User: A cysteine sits on one strand of the site that this antibody Fv faces on its target, the signal recognition particle 9 kDa protein from Panagrolaimus. Residues are numbered sequentially along each chain.

Target: MPYCLTFSDFEAAAKSLWSTASKKSPRLLLHYKNSGEIVFKVTDDISCFLFSTDQQTDLKNFEKLNIELMRMVVS

Starting design: VH: EVQLVESGGGLVQPGGSLRLSCAASGFPSNYLHIHWVRQAPGKGLEWVASIEDEFEETSYADSVKGRFTISADTSKNTAYLQMNSLRAEDTAVYYCARYGDDDSGGGFNLDGFGYWGQGTLVTVSS VL: DIQMTQSPSSLSASVGDRVTITCRASQSIDDVLAWYQQKPGKAPKLLIYSASTLQSGVPSRFSGSRSGTDFTLTISSLQPEDFATYYCQQGWDLPYTFGQGTKVEIK

The two are predicted to dock like this:
């Protein structure tokens, strides 16, 4: 199953990927679909994690996660 | 049953075109992330191109850039390889391939192809 | 491009033999290396990914290891169905590249 079951699992995966000092820069992606489905992706091109939701609370949590991850990449 | 099935191979003259298809079936989601790998007769394996359809991410080997275009149609769960300006050195069996599944509760590893089609032969000869 | 140098290019072995195939990367690829088995007229079959992780359904006689940029596939006791060509593949950087192959033949 390529999708995480919960946002919490996706968040943990994203933080893990950011904190390992991967030799490839990790990136966080969002796709808002016409259906109302929202797909999140985090990857360093070696590992990949996805999360799909239709809940606005997950979008708010994604925005908070993005800010947190940007602070981790200070240099 | 999980399957990848290629089609569209054949005999073509240099400078010609072919379109290959890779139909995916039996996967638990419609997430489409497909690679093309080719093998010239009696030779080894060469990665050609990839597409991840959800975020429209594509990549190409230098040997095919500008001549080949990879695309996908999620509604048909199918990836395509449009091959233009074909050359003799493009003669090969073309496989489509996909990452393997991960049992760890989400996520997957991109460094191994767990699923392969049967291959389709493209012959470029005058 | 990352070159993958595979050796030997061929070998002859008997059922029950221990077989070792090596692959060397031209630069660091961390552990991002896969091993495939291919029989004539068939697609490759994934054996090992991440250098040492055995793919589901692959017999435990197959194993992989890494020392720096040198990678090894080992078949602990060769079986009749293991006569095939083996390829390594790096998945670290595009373009993904394969070793030239090792043909394992009946002695």

What surrounds that cysteine?

Reply: Target Cys48 lies between the amino terminus and a loop carrying Ile46, with basic residues such as Arg27 and Lys41 on nearby strands. All structures and binding effects here are model predictions, not experimental findings.

User: Is the heavy Phe55 to Thr mutant worse at binding than the starting design?

Reply: Yes, it is predicted to be far worse. In CDR-H2, Phe55 rests against target Leu29, Leu30, His31, Val39 and Lys41. Threonine is probably too small and polar to cover this largely hydrophobic patch, and the mutant has no reliable docking.

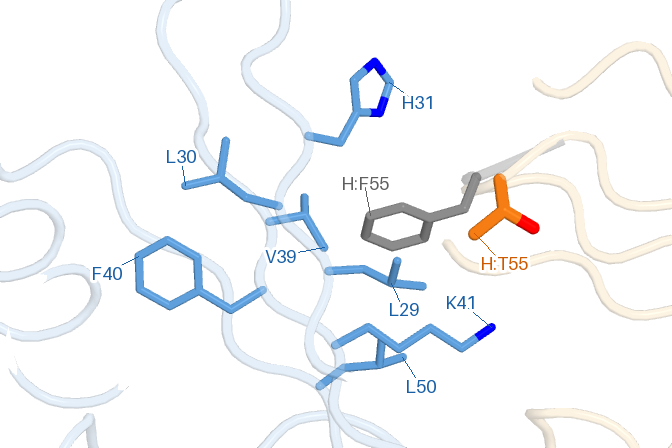
Heavy Phe55 to Thr, overlaid on the earlier pose near target Leu29, His31 and Val39, with the old side chain gray, the new orange and target residues blue. Here and below, any dashes link polar atoms that lie close in one sampled model; a bond that most other predictions lack is treated as absent in the text.

User: How do heavy Glu57 to Trp and heavy Gly105 to Val together affect complex formation?

Reply: It is predicted to be strongly disfavoured. Glu57 in CDR-H2 forms salt bridges with target Arg27 and Lys41, which tryptophan cannot, while Gly105 in CDR-H3 has no stable contact. The mutant's placement is uncertain, and either substitution could be responsible.

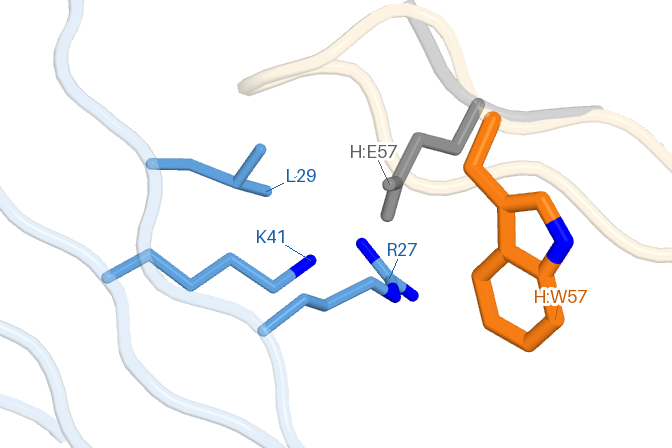
Heavy Glu57 to Trp, overlaid on the earlier pose near target Arg27 and Lys41.

User: Does heavy Ser29 to Thr improve recognition of the target?

Reply: Yes, predicted recognition improves, making this the working design. Both side chains lie against target Tyr3 from CDR-H1, and heavy Asn109 gains a hydrogen bond to target Ser47. The local contact does not clearly explain the benefit.

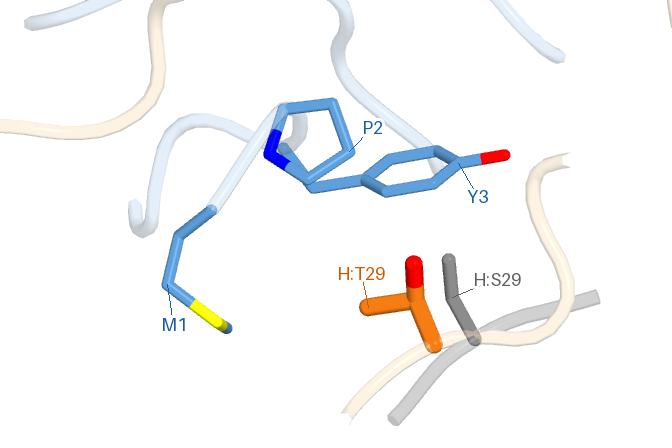
Heavy Ser29 to Thr beside target Met1, Pro2 and Tyr3.

User: Is light Val32 to Gly an upgrade or a downgrade?

Reply: A large predicted downgrade. Val32 in CDR-L1 meets target Ile46, and glycine loses that hydrophobic contact. Heavy Leu110 reaches target Cys48, but heavy Asn109 releases target Ser47 and light Asp31 loses its salt bridge to target Lys23. The valine may help steady its surroundings.

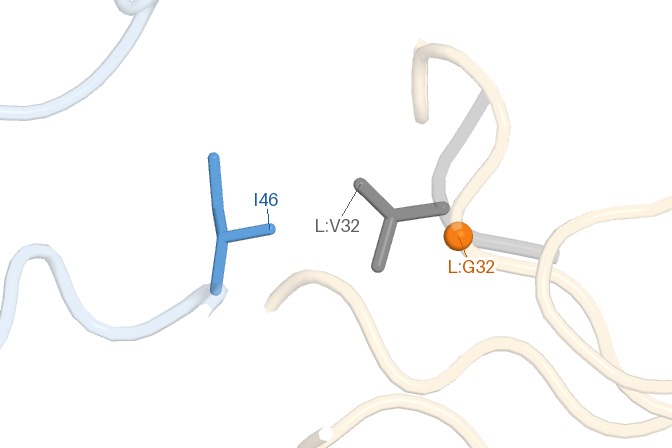
Light Val32 to Gly beside target Ile46.

User: Does combining heavy Asn109 to Gly with light Asp31 to Tyr make binding worse?

Reply: Yes, far worse in the model, with no dependable arrangement of the complex. The substitutions remove the CDR-H3 amide that bonds to target Ser47 and the CDR-L1 charge that pairs with target Lys23. Their costs cannot be separated.

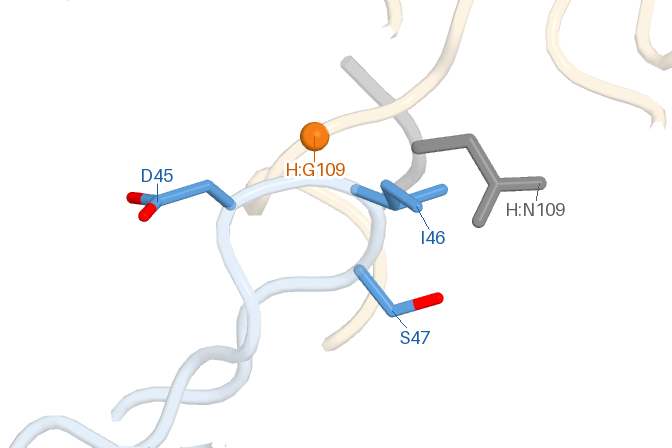
Heavy Asn109 to Gly, overlaid on the earlier pose near target Ile46 and Ser47.

User: What does light Asp30 to Tyr do to complex formation?

Reply: It is predicted to disfavour it strongly. Asp30 in CDR-L1 touches target Lys23, and the mutant cannot be placed with confidence. A small acid may suit that lysine better than a bulky ring, although no salt bridge is modelled there.

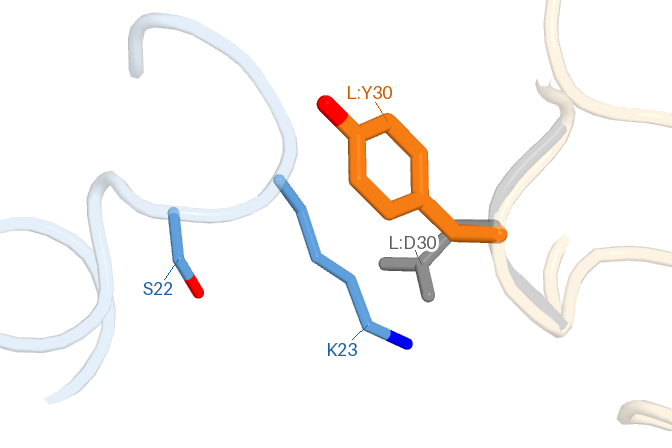
Light Asp30 to Tyr, overlaid on the earlier pose near target Ser22 and Lys23.

User: Does heavy Leu110 to Met give better recognition?

Reply: Yes, the prediction improves, and the working design adopts it. Like leucine, this CDR-H3 methionine nestles against target Asp45 and Ile46 and makes a backbone hydrogen bond with Ile46. Heavy Gly107 gains a backbone bond with target Pro2, so the unbranched side chain may let the loop settle better.

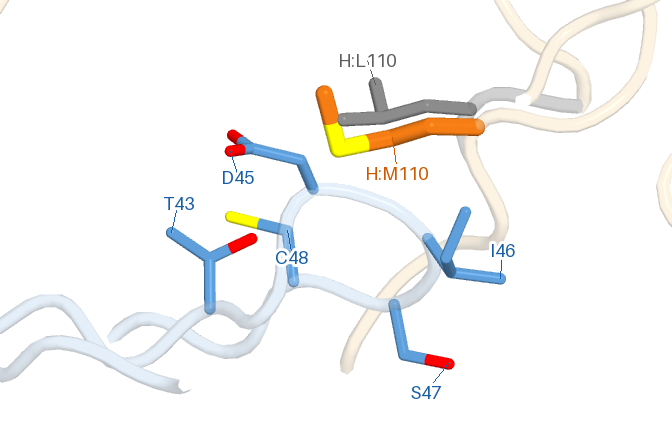
Heavy Leu110 to Met among target Asp45, Ile46 and Cys48.

User: Is heavy Asp103 to Tyr with heavy Phe108 to Met an upgrade or a downgrade?

Reply: A predicted upgrade, and both CDR-H3 substitutions are kept. Asp103 has no lasting contact, whereas tyrosine hydrogen-bonds to target Ser47 and leans on Phe49. Met108 retains phenylalanine's contact with target Pro2 and backbone bond with Cys48, but no longer presses against the cysteine.

Heavy Met110 now touches target Cys48, and heavy Asp102 bonds to the backbone of target Met1. Heavy Pro28 leaves that methionine, and heavy Asn109 releases target Ser47. The tyrosine looks useful, but the credit belongs to the pair.

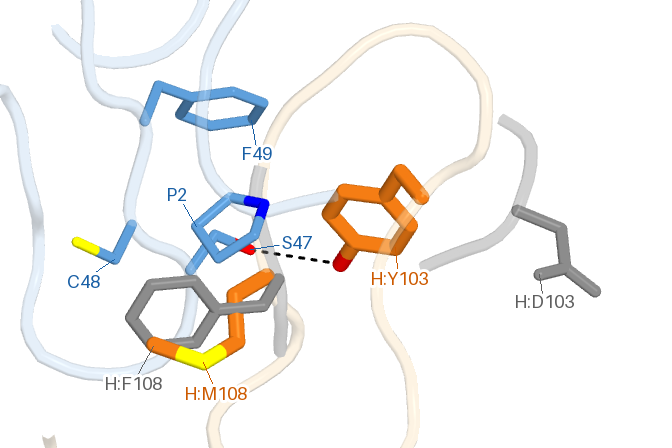
Heavy Asp103 to Tyr and Phe108 to Met near target Pro2, Ser47, Cys48 and Phe49.

User: Is binding worse with heavy Thr29 to Ser?

Reply: No, the two are predicted to be comparable, so threonine stays. Either residue touches target Met1 and Tyr3, and with serine heavy Pro28 regains Met1. Threonine's earlier advantage may depend on the rest of the design.

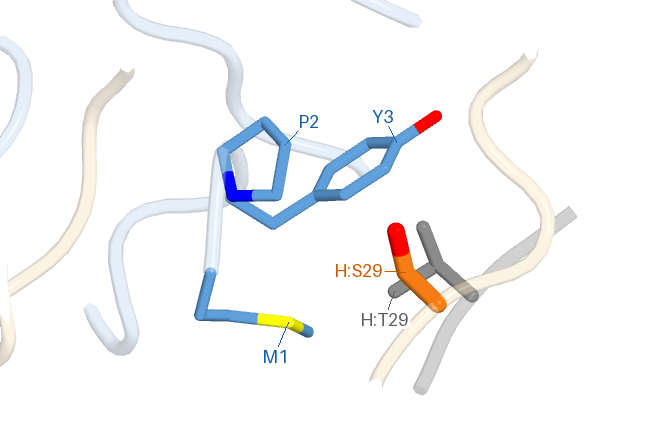
Heavy Thr29 to Ser beside target Met1 and Tyr3.

User: How does complex formation respond to heavy Tyr103 to Trp plus light Gly91 to Lys?

Reply: It is predicted to be disfavoured. Tryptophan gives up tyrosine's hold on target Ser47 and Phe49 and only grazes Met1. In CDR-L3, Gly91 skims target Ile46, while lysine merely brushes Asp45.

Heavy Met108 gains target Cys48 and light Trp92 gains target Ile46, but heavy Asp102 and Gly107 lose bonds to the target's amino terminus. These losses plausibly outweigh the gains, though neither substitution is isolated.

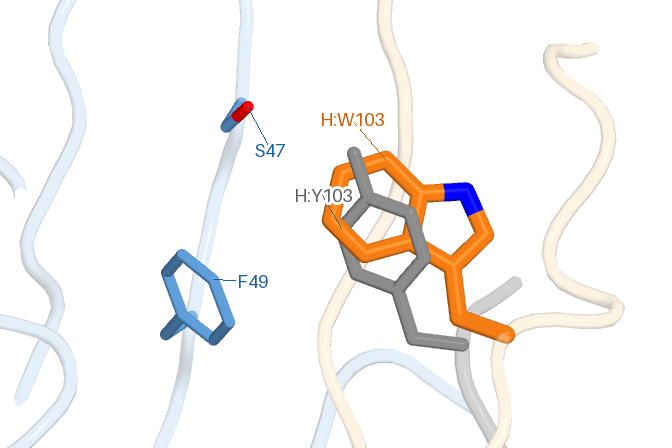
Heavy Tyr103 to Trp near target Ser47 and Phe49.

User: Do heavy Glu52 to Arg and light Gly91 to Val improve recognition?

Reply: No, predicted recognition worsens greatly, leaving the docking unresolved. Glu52 in CDR-H2 pairs with target Lys41, which would probably repel arginine. Valine may also crowd the space where Gly91 approaches target Ile46.

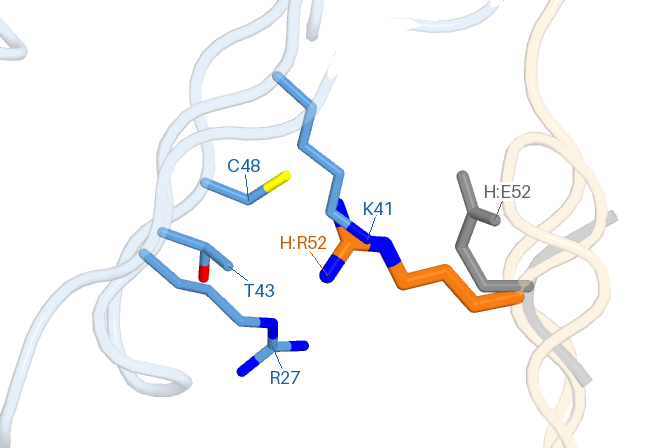
Heavy Glu52 to Arg, overlaid on the earlier pose near target Arg27 and Lys41.

User: Upgrade or downgrade for heavy Phe55 to Ser with heavy Gly107 to Pro?

Reply: A large predicted downgrade, with no trustworthy pose. Serine, like threonine, removes the ring covering target Leu29 and Val39. Gly107 makes backbone bonds with target Met1 and Pro2, and proline restricts the backbone and lacks an amide hydrogen. Either could be damaging.

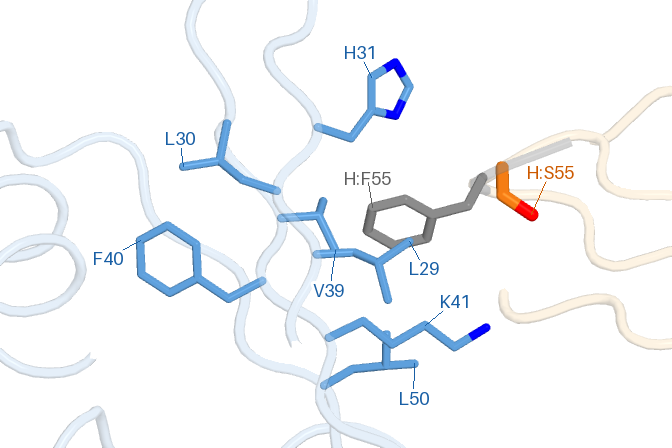
Heavy Phe55 to Ser, overlaid on the earlier pose near target Leu29, His31 and Val39.

User: Is heavy Met110 to Thr worse at binding than the working design?

Reply: Yes, it is predicted to be far worse. Threonine keeps the contact and backbone bond with target Ile46 and adds hydrogen bonds to the backbone of Asp45 and Ile46, but loses methionine's snug contact with Asp45 and Cys48.

Heavy Tyr103 also loses its bond to target Ser47, and heavy Pro28 and Asp101 replace Asp102 against target Met1. Nonpolar bulk seems to matter more here than extra hydrogen bonds.

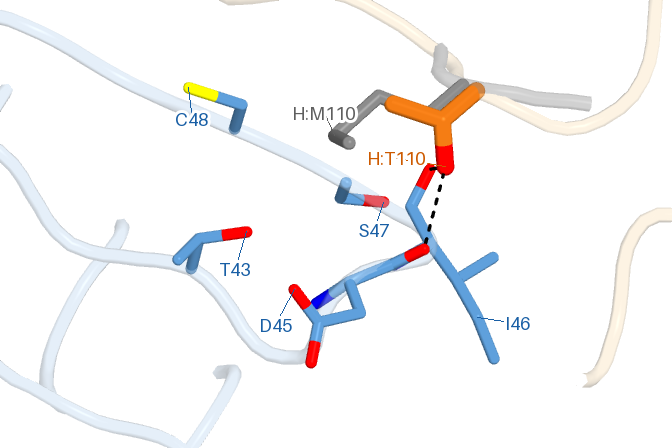
Heavy Met110 to Thr among target Asp45, Ile46 and Cys48.

User: What is the effect of heavy Glu57 to Arg on complex formation?

Reply: It is predicted to be strongly disfavoured, with no convincing placement. The substitution puts a positive charge where glutamate bridges target Arg27 and Lys41. Together with the tryptophan mutant, this suggests the position needs an acid.

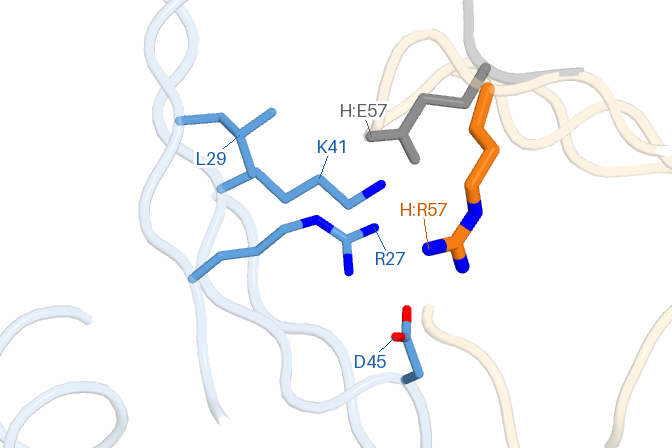
Heavy Glu57 to Arg, overlaid on the earlier pose near target Arg27 and Lys41.

User: Does heavy Gly107 to Ile improve recognition?

Reply: No, predicted recognition falls sharply. Isoleucine touches target Phe49 but forfeits glycine's backbone bonds with Met1 and Pro2. Heavy Tyr103 loses target Ser47 and Phe49, and heavy Asp102 loses its bond to target Met1. A side chain here probably reshapes the loop.

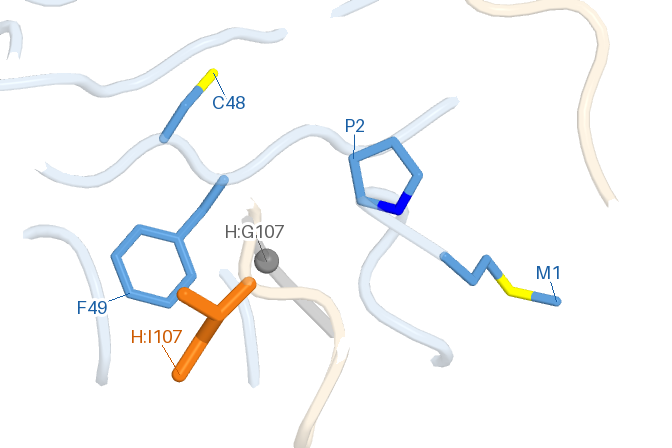
Heavy Gly107 to Ile near target Met1, Pro2 and Phe49.

User: Is heavy Gly107 to Arg an upgrade or a downgrade?

Reply: A predicted downgrade, though milder than isoleucine. Arginine takes over both of heavy Tyr103's partners, target Ser47 and Phe49, which may soften the loss. However, the bonds from heavy Gly107 and Asp102 to the target's amino terminus again disappear.

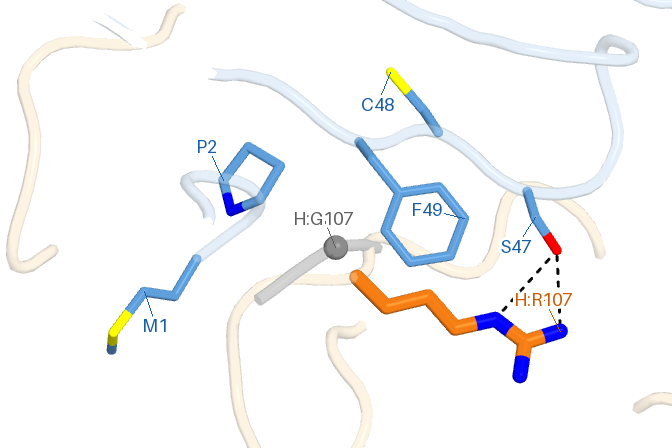
Heavy Gly107 to Arg near target Pro2, Ser47 and Phe49.

User: Which design is best overall?

Reply: The one combining heavy Ser29 to Thr, Asp103 to Tyr, Phe108 to Met and Leu110 to Met. It is predicted to bind far better than the start, with a confidently modelled interface.

Final design: VH: EVQLVESGGGLVQPGGSLRLSCAASGFPTNYLHIHWVRQAPGKGLEWVASIEDEFEETSYADSVKGRFTISADTSKNTAYLQMNSLRAEDTAVYYCARYGDDYSGGGMNMDGFGYWGQGTLVTVSS VL: DIQMTQSPSSLSASVGDRVTITCRASQSIDDVLAWYQQKPGKAPKLLIYSASTLQSGVPSRFSGSRSGTDFTLTISSLQPEDFATYYCQQGWDLPYTFGQGTKVEIK

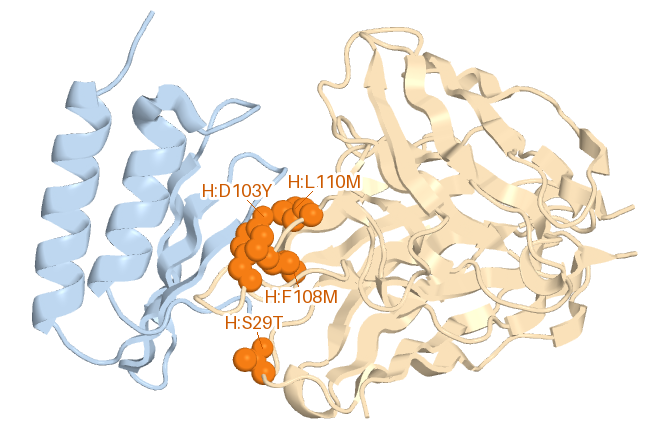
The whole final complex, with the target pale blue, the binder pale orange and side chains that differ from the start as orange spheres.

User: What does this target want from a binder?

Reply: In CDR-H2, the predictions favor an aromatic ring at heavy 55 over target Leu29 and Val39, flanked by acids at heavy 52 and 57 facing target Lys41 and, for 57, Arg27.

In CDR-H3, they favor backbone bonding to the target's amino terminus, Cys48 and Ile46, with glycine at heavy 107 and a long nonpolar side chain at 110. Tyr103 and Met108 are supported as a pair. On the light chain, they favor valine at 32 against target Ile46 and aspartates near target Lys23.

They argue against small polar residues at heavy 55 or 110, positive charges facing the basic patch, bulk at heavy 107 or light 30, and new contacts that cost CDR-H3 its backbone bonds.